Designing a minibinder against a Streptomyces DUF3558 protein

The target was the DUF3558 domain-containing protein from Streptomyces yunnanensis.

Target sequence: MRRGSRSAVIGAICICALAACSHGGDQASATVFNPSQLSQAMPSKLGAPHGWRGSEPVVYQGSEALKYCGYQELACSGVTAMGNSHYEAQNSEADSGPRLRFTLLAYDGDSNAKAGMKGVVASVHKQDAKSKALSIQSGADETDAYTTGDSSSAVMRVGTVVAYVAGVHVTKPADLQKFAKLQVERIKTAAGGKNPDA

Starting binder: MTEEEEKKIEKIAEEAFKKVRKERKKNPRLRFAYYDFAIYRIEEKVKEAFGFSDPFSEDLHEYNDYIYSLVYKKKKKE

A model of the two together, with the target as the first chain:
Amino acid sequence: MRRGSRSAVIGAICICALAACSHGGDQASATVFNPSQLSQAMPSKLGAPHGWRGSEPVVYQGSEALKYCGYQELACSGVTAMGNSHYEAQNSEADSGPRLRFTLLAYDGDSNAKAGMKGVVASVHKQDAKSKALSIQSGADETDAYTTGDSSSAVMRVGTVVAYVAGVHVTKPADLQKFAKLQVERIKTAAGGKNPDA
Amino acid sequence: MTEEEEKKIEKIAEEAFKKVRKERKKNPRLRFAYYDFAIYRIEEKVKEAFGFSDPFSEDLHEYNDYIYSLVYKKKKKE
Repeated sequence: MRRGSRSAVIGAICICALAACSHGGDQASATVFNPSQLSQAMPSKLGAPHGWRGSEPVVYQGSEALKYCGYQELACSGVTAMGNSHYEAQNSEADSGPRLRFTLLAYDGDSNAKAGMKGVVASVHKQDAKSKALSIQSGADETDAYTTGDSSSAVMRVGTVVAYVAGVHVTKPADLQKFAKLQVERIKTAAGGKNPDA
Repeated sequence: MTEEEEKKIEKIAEEAFKKVRKERKKNPRLRFAYYDFAIYRIEEKVKEAFGFSDPFSEDLHEYNDYIYSLVYKKKKKE
């Protein structure tokens, strides 16, 4: 163990590389969402892309969020709020066209959100049998996209939020990617204290 | 929630379940999304049937426990 000349030079290069990798992975995790921020992060009726109609978001908090998370058999440890919203292709009647349901889970911290991502992925793959992996670019910290028959879906984590984008008749990967990116950008904007519909 | 309101919600839910069964014949491996959409459709119809003017969920919170329980009990049976 030498204090001085040798260890400072060699150690600095290795330490910097490791620290940079470690810190880079944790940056998006700082913000814990309250129900109002989660509501802003939800895909909104106003935010629906051209050719789509949307619903107003619904947000549950506290014991209700835990109850409904449990009903959906998601990963509920550390959930403080849960939101739902929906986009549907315009001129669709009687559930015949492409549509997406957005579910957001706000967790009380990074650890529970990371475990929540894994738990939600396990649950949706268990429920949607024989799904196939799909590659998309979402911009999230973690992404698990898949197809089941003619439908595609994604589970994503952005910091302390896990989002599930459940598609029906969403057959093109580019369409799923568009809505996954929309969801991720809204979460990031709300995490920054801004209104995504402003 | 009254017994009359429960019966209304049950009728709305059964119509949604008929659609789920029809869609599942086309893609039987997909379960989560169909039943998750059934919740949305039941909520939408309950808003209409009960005359809720506010599309934000606060008025539905009174009924949400029953709606979710109906859907996820049906999902487990099928």

Every structure and every gain or loss in binding described here was predicted by a computer model, not measured.

The first variant changed the binder with Asp36Gln and Phe56Tyr. Asp36, in helix 2, had formed a salt bridge with target Arg101 and a hydrogen bond with target Gln72, while Phe56, in a loop, only grazed the surface. The pair ranked better and became the template, the best design so far and the base for further changes. Gln36 still touched both partners without the salt bridge, and Tyr56 stayed peripheral. A negative charge at 36 seemed dispensable, though the contacts did not explain the gain.

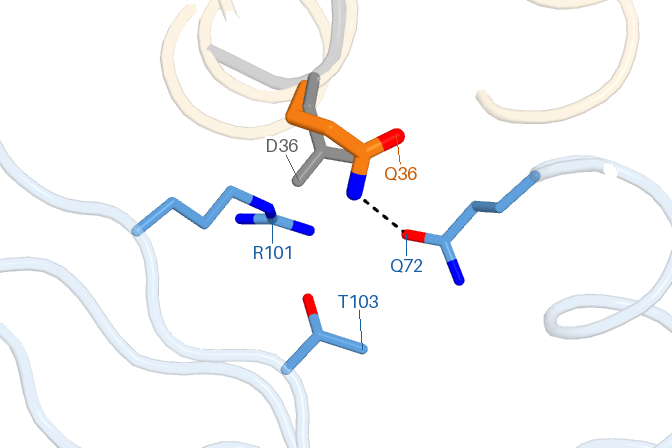
Asp36Gln near target Gln72 and Arg101, with the old side chain gray, the new one orange and target residues blue. Throughout, dashed lines are the polar contacts of just the one model drawn; the description keeps to bonds found in a majority of the models.

Next came Lys19Arg and Asn27Arg. Lys19, in helix 1, had paired with target Asp95, and the loop residue Asn27 had hydrogen-bonded to target Asp150 and the Thr148 backbone. The predicted effect was strongly negative. Both arginines formed salt bridges with those aspartates, but the bond to Thr148 disappeared. Perhaps the long, flexible side chains cost more to hold in place than their contacts repaid.

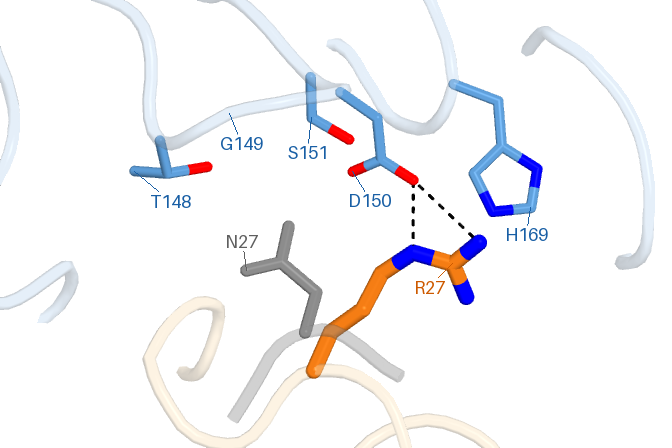
Asn27Arg beside target Thr148, Asp150 and His169.

Glu43Ser and Asn64Gln followed. Glu43 had only brushed target Tyr60, whereas Asn64, in helix 3, hydrogen-bonded to it and lay against target Tyr60 and Tyr68. This variant ranked worse. Ser43 made no lasting contact, and Gln64 lost the packing on target Tyr68, suggesting that the shorter amide fitted these rings better.

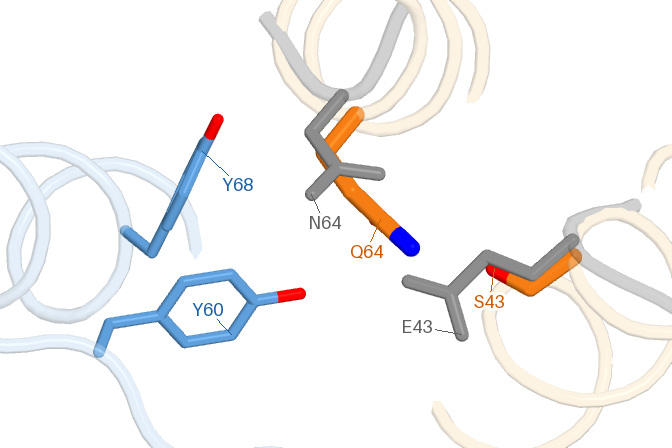
Asn64Gln and Glu43Ser with target Tyr60 and Tyr68.

The fourth variant combined Tyr34Phe with Lys76Leu. Tyr34, in helix 2, had rested on target Val168, and Lys76, near the end of helix 3, had paired with target Glu73. It ranked far worse. Phe34 still reached the valine, but leucine could not replace the salt bridge. That was the visible loss, although the missing tyrosine hydroxyl may also have mattered.

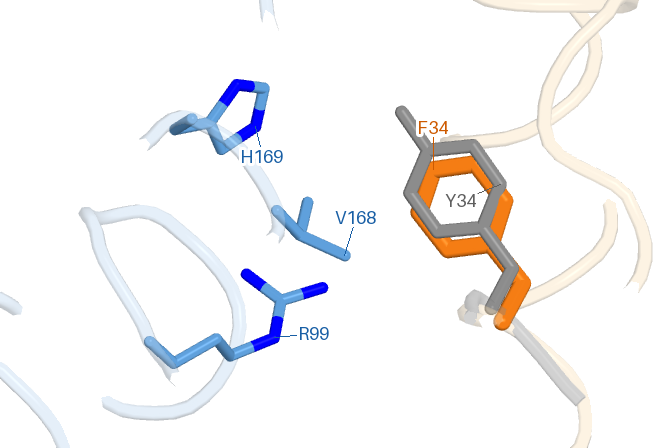
Tyr34Phe near target Val168 and His169.

Then came Glu23Gln and Arg41Ala. Glu23, in helix 1, had touched the target only lightly, while Arg41, in helix 2, bridged target Glu88 and Asp95. The predicted effect was large and negative. Gln23 remained marginal and Ala41 lost both salt bridges, so leaving that acidic pair without its arginine was the likelier cause.

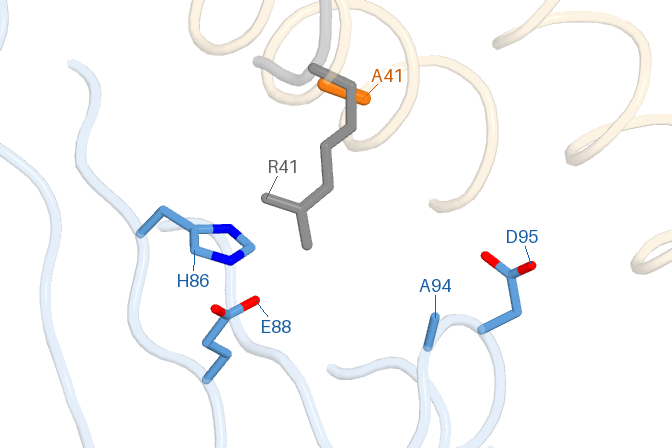
Arg41Ala facing target Glu88 and Asp95.

Leu30Val and Tyr34Trp altered the loop residue lying on target Thr148 and the ring lying on target Val168. Together they ranked worse. Both replacements kept those contacts, with Val30 adding target Ser151 and Trp34 adding target His169. However, binder Asn27, Gln36 and Arg41 each lost a contact, as though the new shapes had unsettled their neighbors.

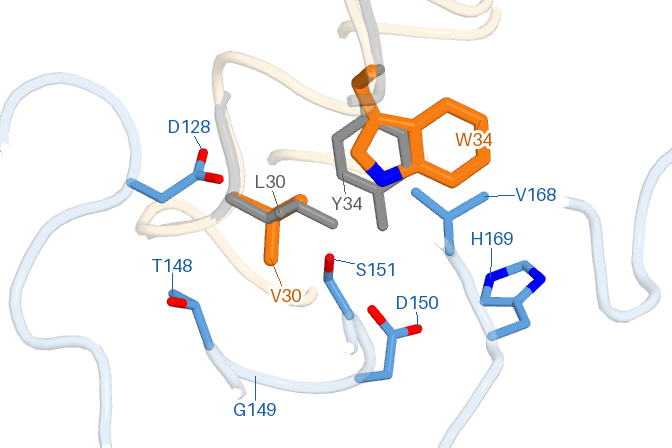
Leu30Val and Tyr34Trp near target Thr148, Ser151, Val168 and His169.

The seventh variant carried Arg29Gln and Lys75Asp. Arg29, in the loop, had lain against target Lys130 and shared a backbone hydrogen bond with target Ala129. Lys75, in helix 3, had engaged target Glu73 and Gln127. The ranking was far worse. Neither replacement kept a firm contact, and binder Arg31 and Phe32 lost their backbone bonds to target Asp128. Putting an acid near Glu73 probably added repulsion to those losses.

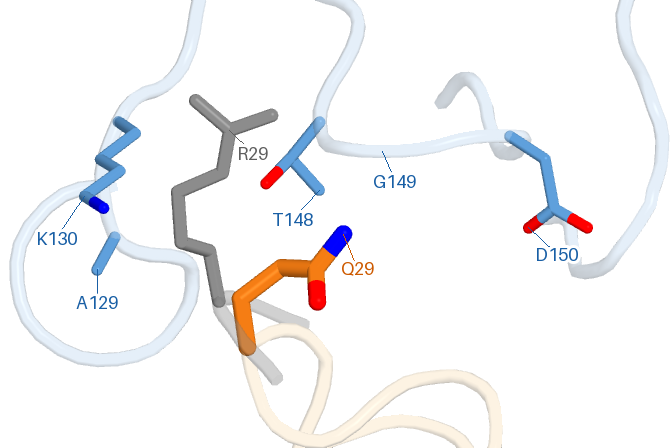
Arg29Gln beside target Ala129 and Lys130.

Glu23Ala came with Ala33Arg. Both original residues made only glancing contacts, Ala33 from helix 2 toward target Asp128 and the strand around Ala166. The predicted effect was sharply negative. Ala23 touched nothing steadily, while Arg33 gained a salt bridge to Asp128 and several other contacts. But the binder shifted and lost hydrogen bonds to target Thr148, Ala129 and Asp128, suggesting too little room for arginine.

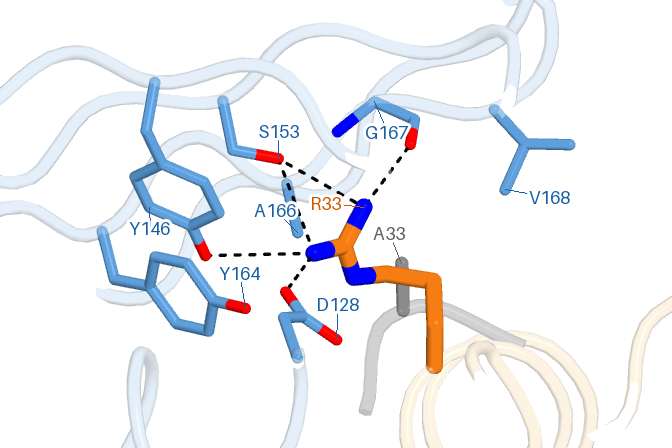
Ala33Arg among target Asp128, Ser153, Ala166 and Val168.

His61Ser and Tyr72Lys both lay in helix 3, where His61 had leaned on target Tyr60, and Tyr72 on target Tyr71 and Glu73. This combination ranked worse. Ser61 hydrogen-bonded to target Glu64 and Tyr68, but Lys72 found no stable partner, and other packing along the helix fell away. Losing the ring at 72 plausibly loosened the helix from the target's tyrosines.

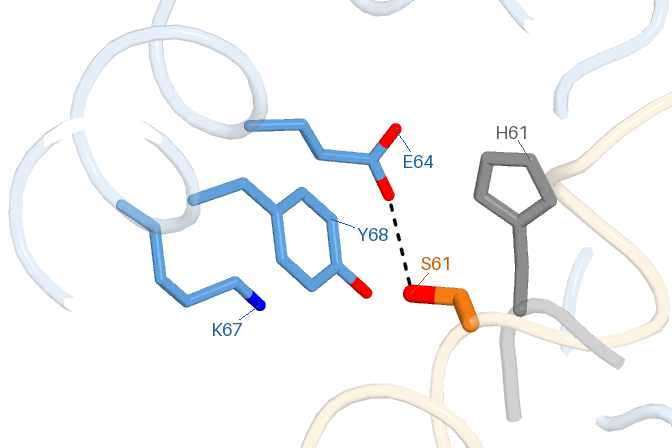
His61Ser near target Glu64 and Tyr68, with the old binder laid onto the new pose.

The tenth variant changed the loop with Arg29Glu and Leu30Ser. Arg29 had bonded through its backbone to target Ala129 and sat against the like-charged target Lys130, and Leu30 had rested on target Thr148. The predicted effect was positive, and this became the template. Glu29 lost the backbone bond but stayed against Lys130, now with a complementary charge. Ser30 hydrogen-bonded to target Ser151 and the Thr148 backbone, and binder Tyr34 gained a bond to target Asp150. Either change could have helped on this polar surface.

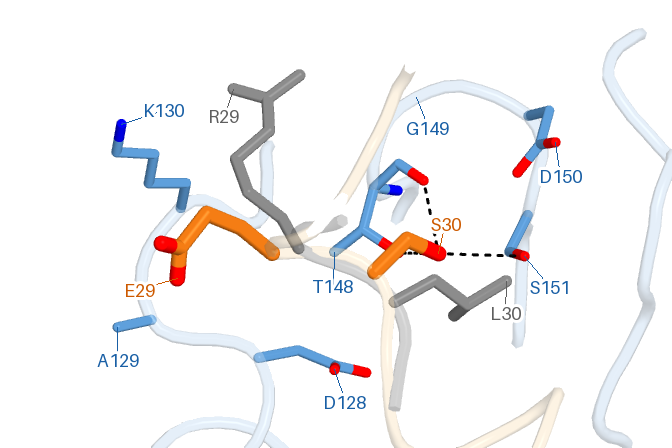
Leu30Ser and Arg29Glu near target Lys130, Thr148 and Ser151.

Val20Met was then tried with His61Ser. Val20, in helix 1, had no regular target contact, and His61 by now packed against and hydrogen-bonded to target Glu64. The variant ranked better, and both changes entered the template. Met20 also stayed clear of the target, and Ser61 made a backbone bond to target Tyr68. The contacts left the gain unexplained, but it made Tyr72Lys the stronger suspect in the earlier pairing with His61Ser.

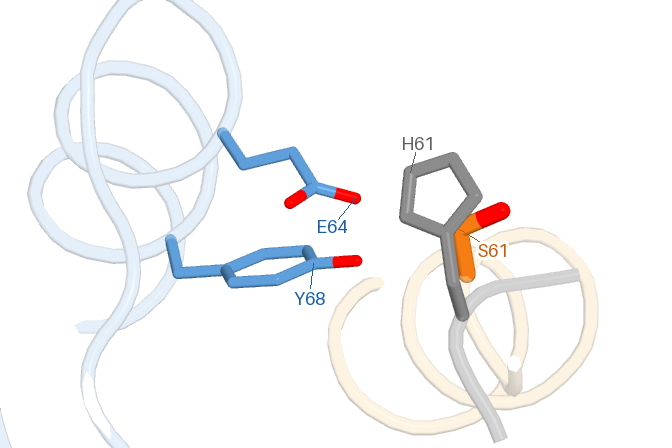
His61Ser with target Glu64 and Tyr68.

Phe32Tyr and Tyr40His changed two rings in helix 2. Phe32 had nestled among target Leu74, Val124, Gln127 and Tyr164, and Tyr40 had covered target Ser55 and His86. This pair ranked much worse. Tyr32 bonded to target Gln72 but lost Val124 and its backbone bond to Asp128. His40 bonded to target His86 and Glu88 but lost Ser55, and helix 1 lost salt bridges too. The new hydrogen bonds apparently could not make up for a poorer fit.

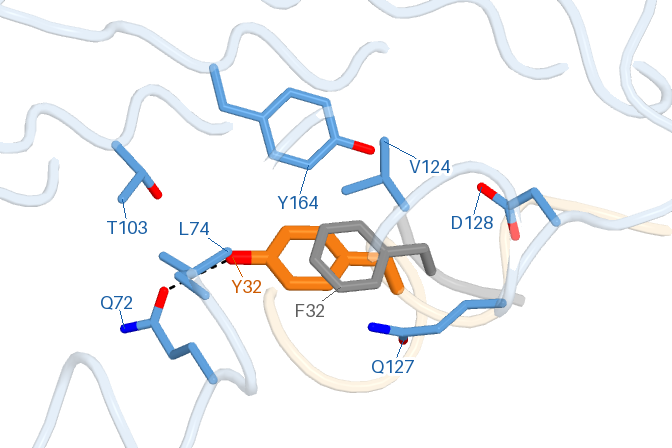
Phe32Tyr among target Gln72, Leu74, Val124 and Tyr164.

Next were Tyr56Glu and Tyr72Phe. Tyr56 had no persistent target contact, while Tyr72 lay on target Tyr71 and Glu73. The predicted effect was negative. Glu56 made no lasting contact either, and Phe72 kept only Tyr71. The hydroxyl may have helped the ring reach Glu73, though the added charge at 56 could also have contributed.

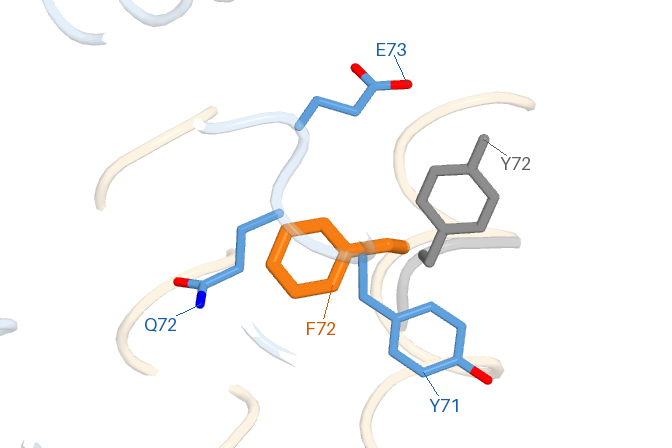
Tyr72Phe beside target Tyr71 and Glu73.

Tyr34Arg was paired with Arg41Ser. In this template, Tyr34 hydrogen-bonded to target Asp150 and His169 and rested on Val168, while Arg41 still bridged target Glu88 and Asp95. The result ranked far worse. Neither replacement held onto the target, so two likely anchors of helix 2 had gone at once.

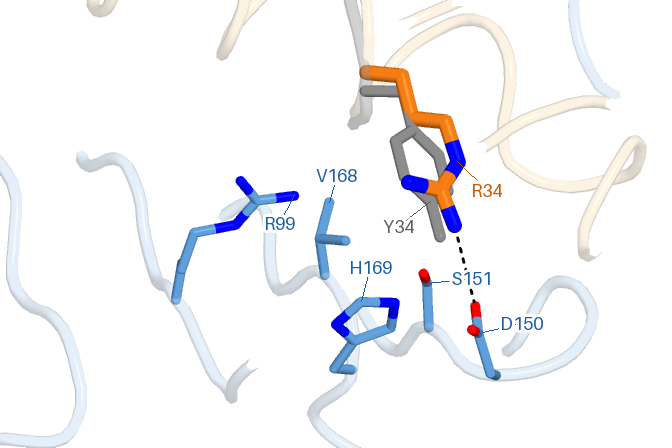
Tyr34Arg near target Asp150, Val168 and His169.

Another variant combined Glu23Ile and Tyr68Glu. Glu23 now formed a salt bridge with target Arg99 and a hydrogen bond with target His169. Binder Tyr68, in helix 3, lay against target Tyr68, Tyr71 and Gln72 and bonded to target Asn84 and Arg101. The predicted effect was heavily negative. Ile23 lost its partners, and Glu68 still touched the tyrosines and Gln72 but no longer reached Asn84 or Arg101. Glutamate probably could not substitute for a broad ring with a polar tip.

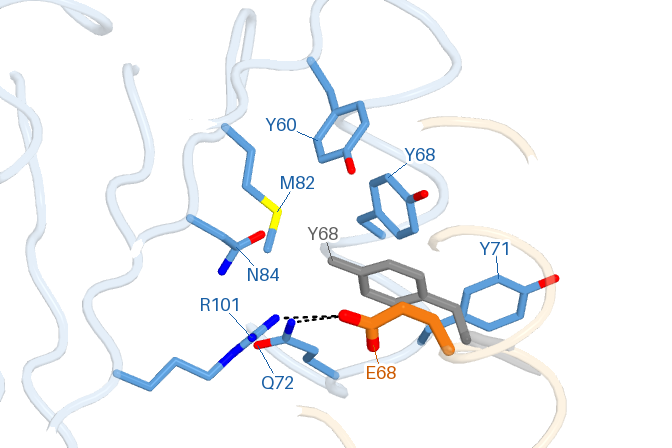
Binder Tyr68Glu among target Tyr68, Tyr71, Gln72, Asn84 and Arg101.

The best design was therefore the eleventh variant, carrying Val20Met, Arg29Glu, Leu30Ser, Asp36Gln, Phe56Tyr and His61Ser. It ranked far better than the start, with a confidently predicted interface.

Final binder: MTEEEEKKIEKIAEEAFKKMRKERKKNPESRFAYYQFAIYRIEEKVKEAFGFSDPYSEDLSEYNDYIYSLVYKKKKKE

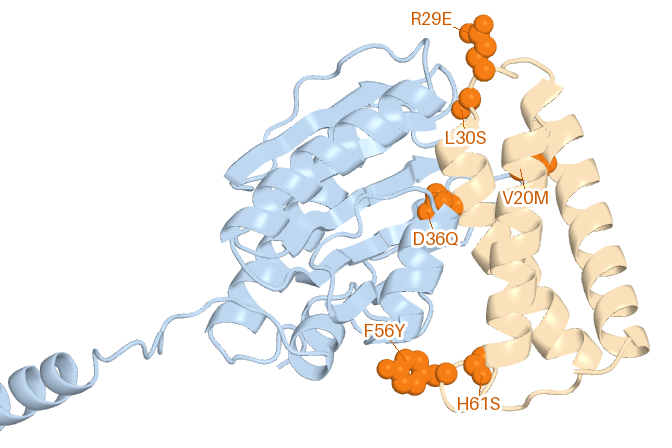
The final complex, with the target pale blue, the binder pale orange and the changed side chains as orange spheres.

Because changes came in pairs, lessons about single positions remained inferences. The predictions favored an aromatic helix 2, with binder Phe32 in the pocket by target Leu74 and Val124, Tyr34 by target Asp150 and Val168, and Tyr40 on target His86, alongside a small Ala33 and a neutral Gln36. In helix 3, they favored Asn64, Tyr68 and Tyr72 against the target's tyrosines, and accepted serine at 61.

Around those rings, the favored designs matched charges, with binder Arg41 at target Glu88 and Asp95, Lys75 and Lys76 at target Glu73, Glu23 at target Arg99, and Glu29 at target Lys130. A small, polar Ser30 suited the surface around target Thr148 and Ser151. The predictions argued against removing those salt bridges, replacing the central rings, or putting bulk at 33, even when the new side chain made contacts of its own.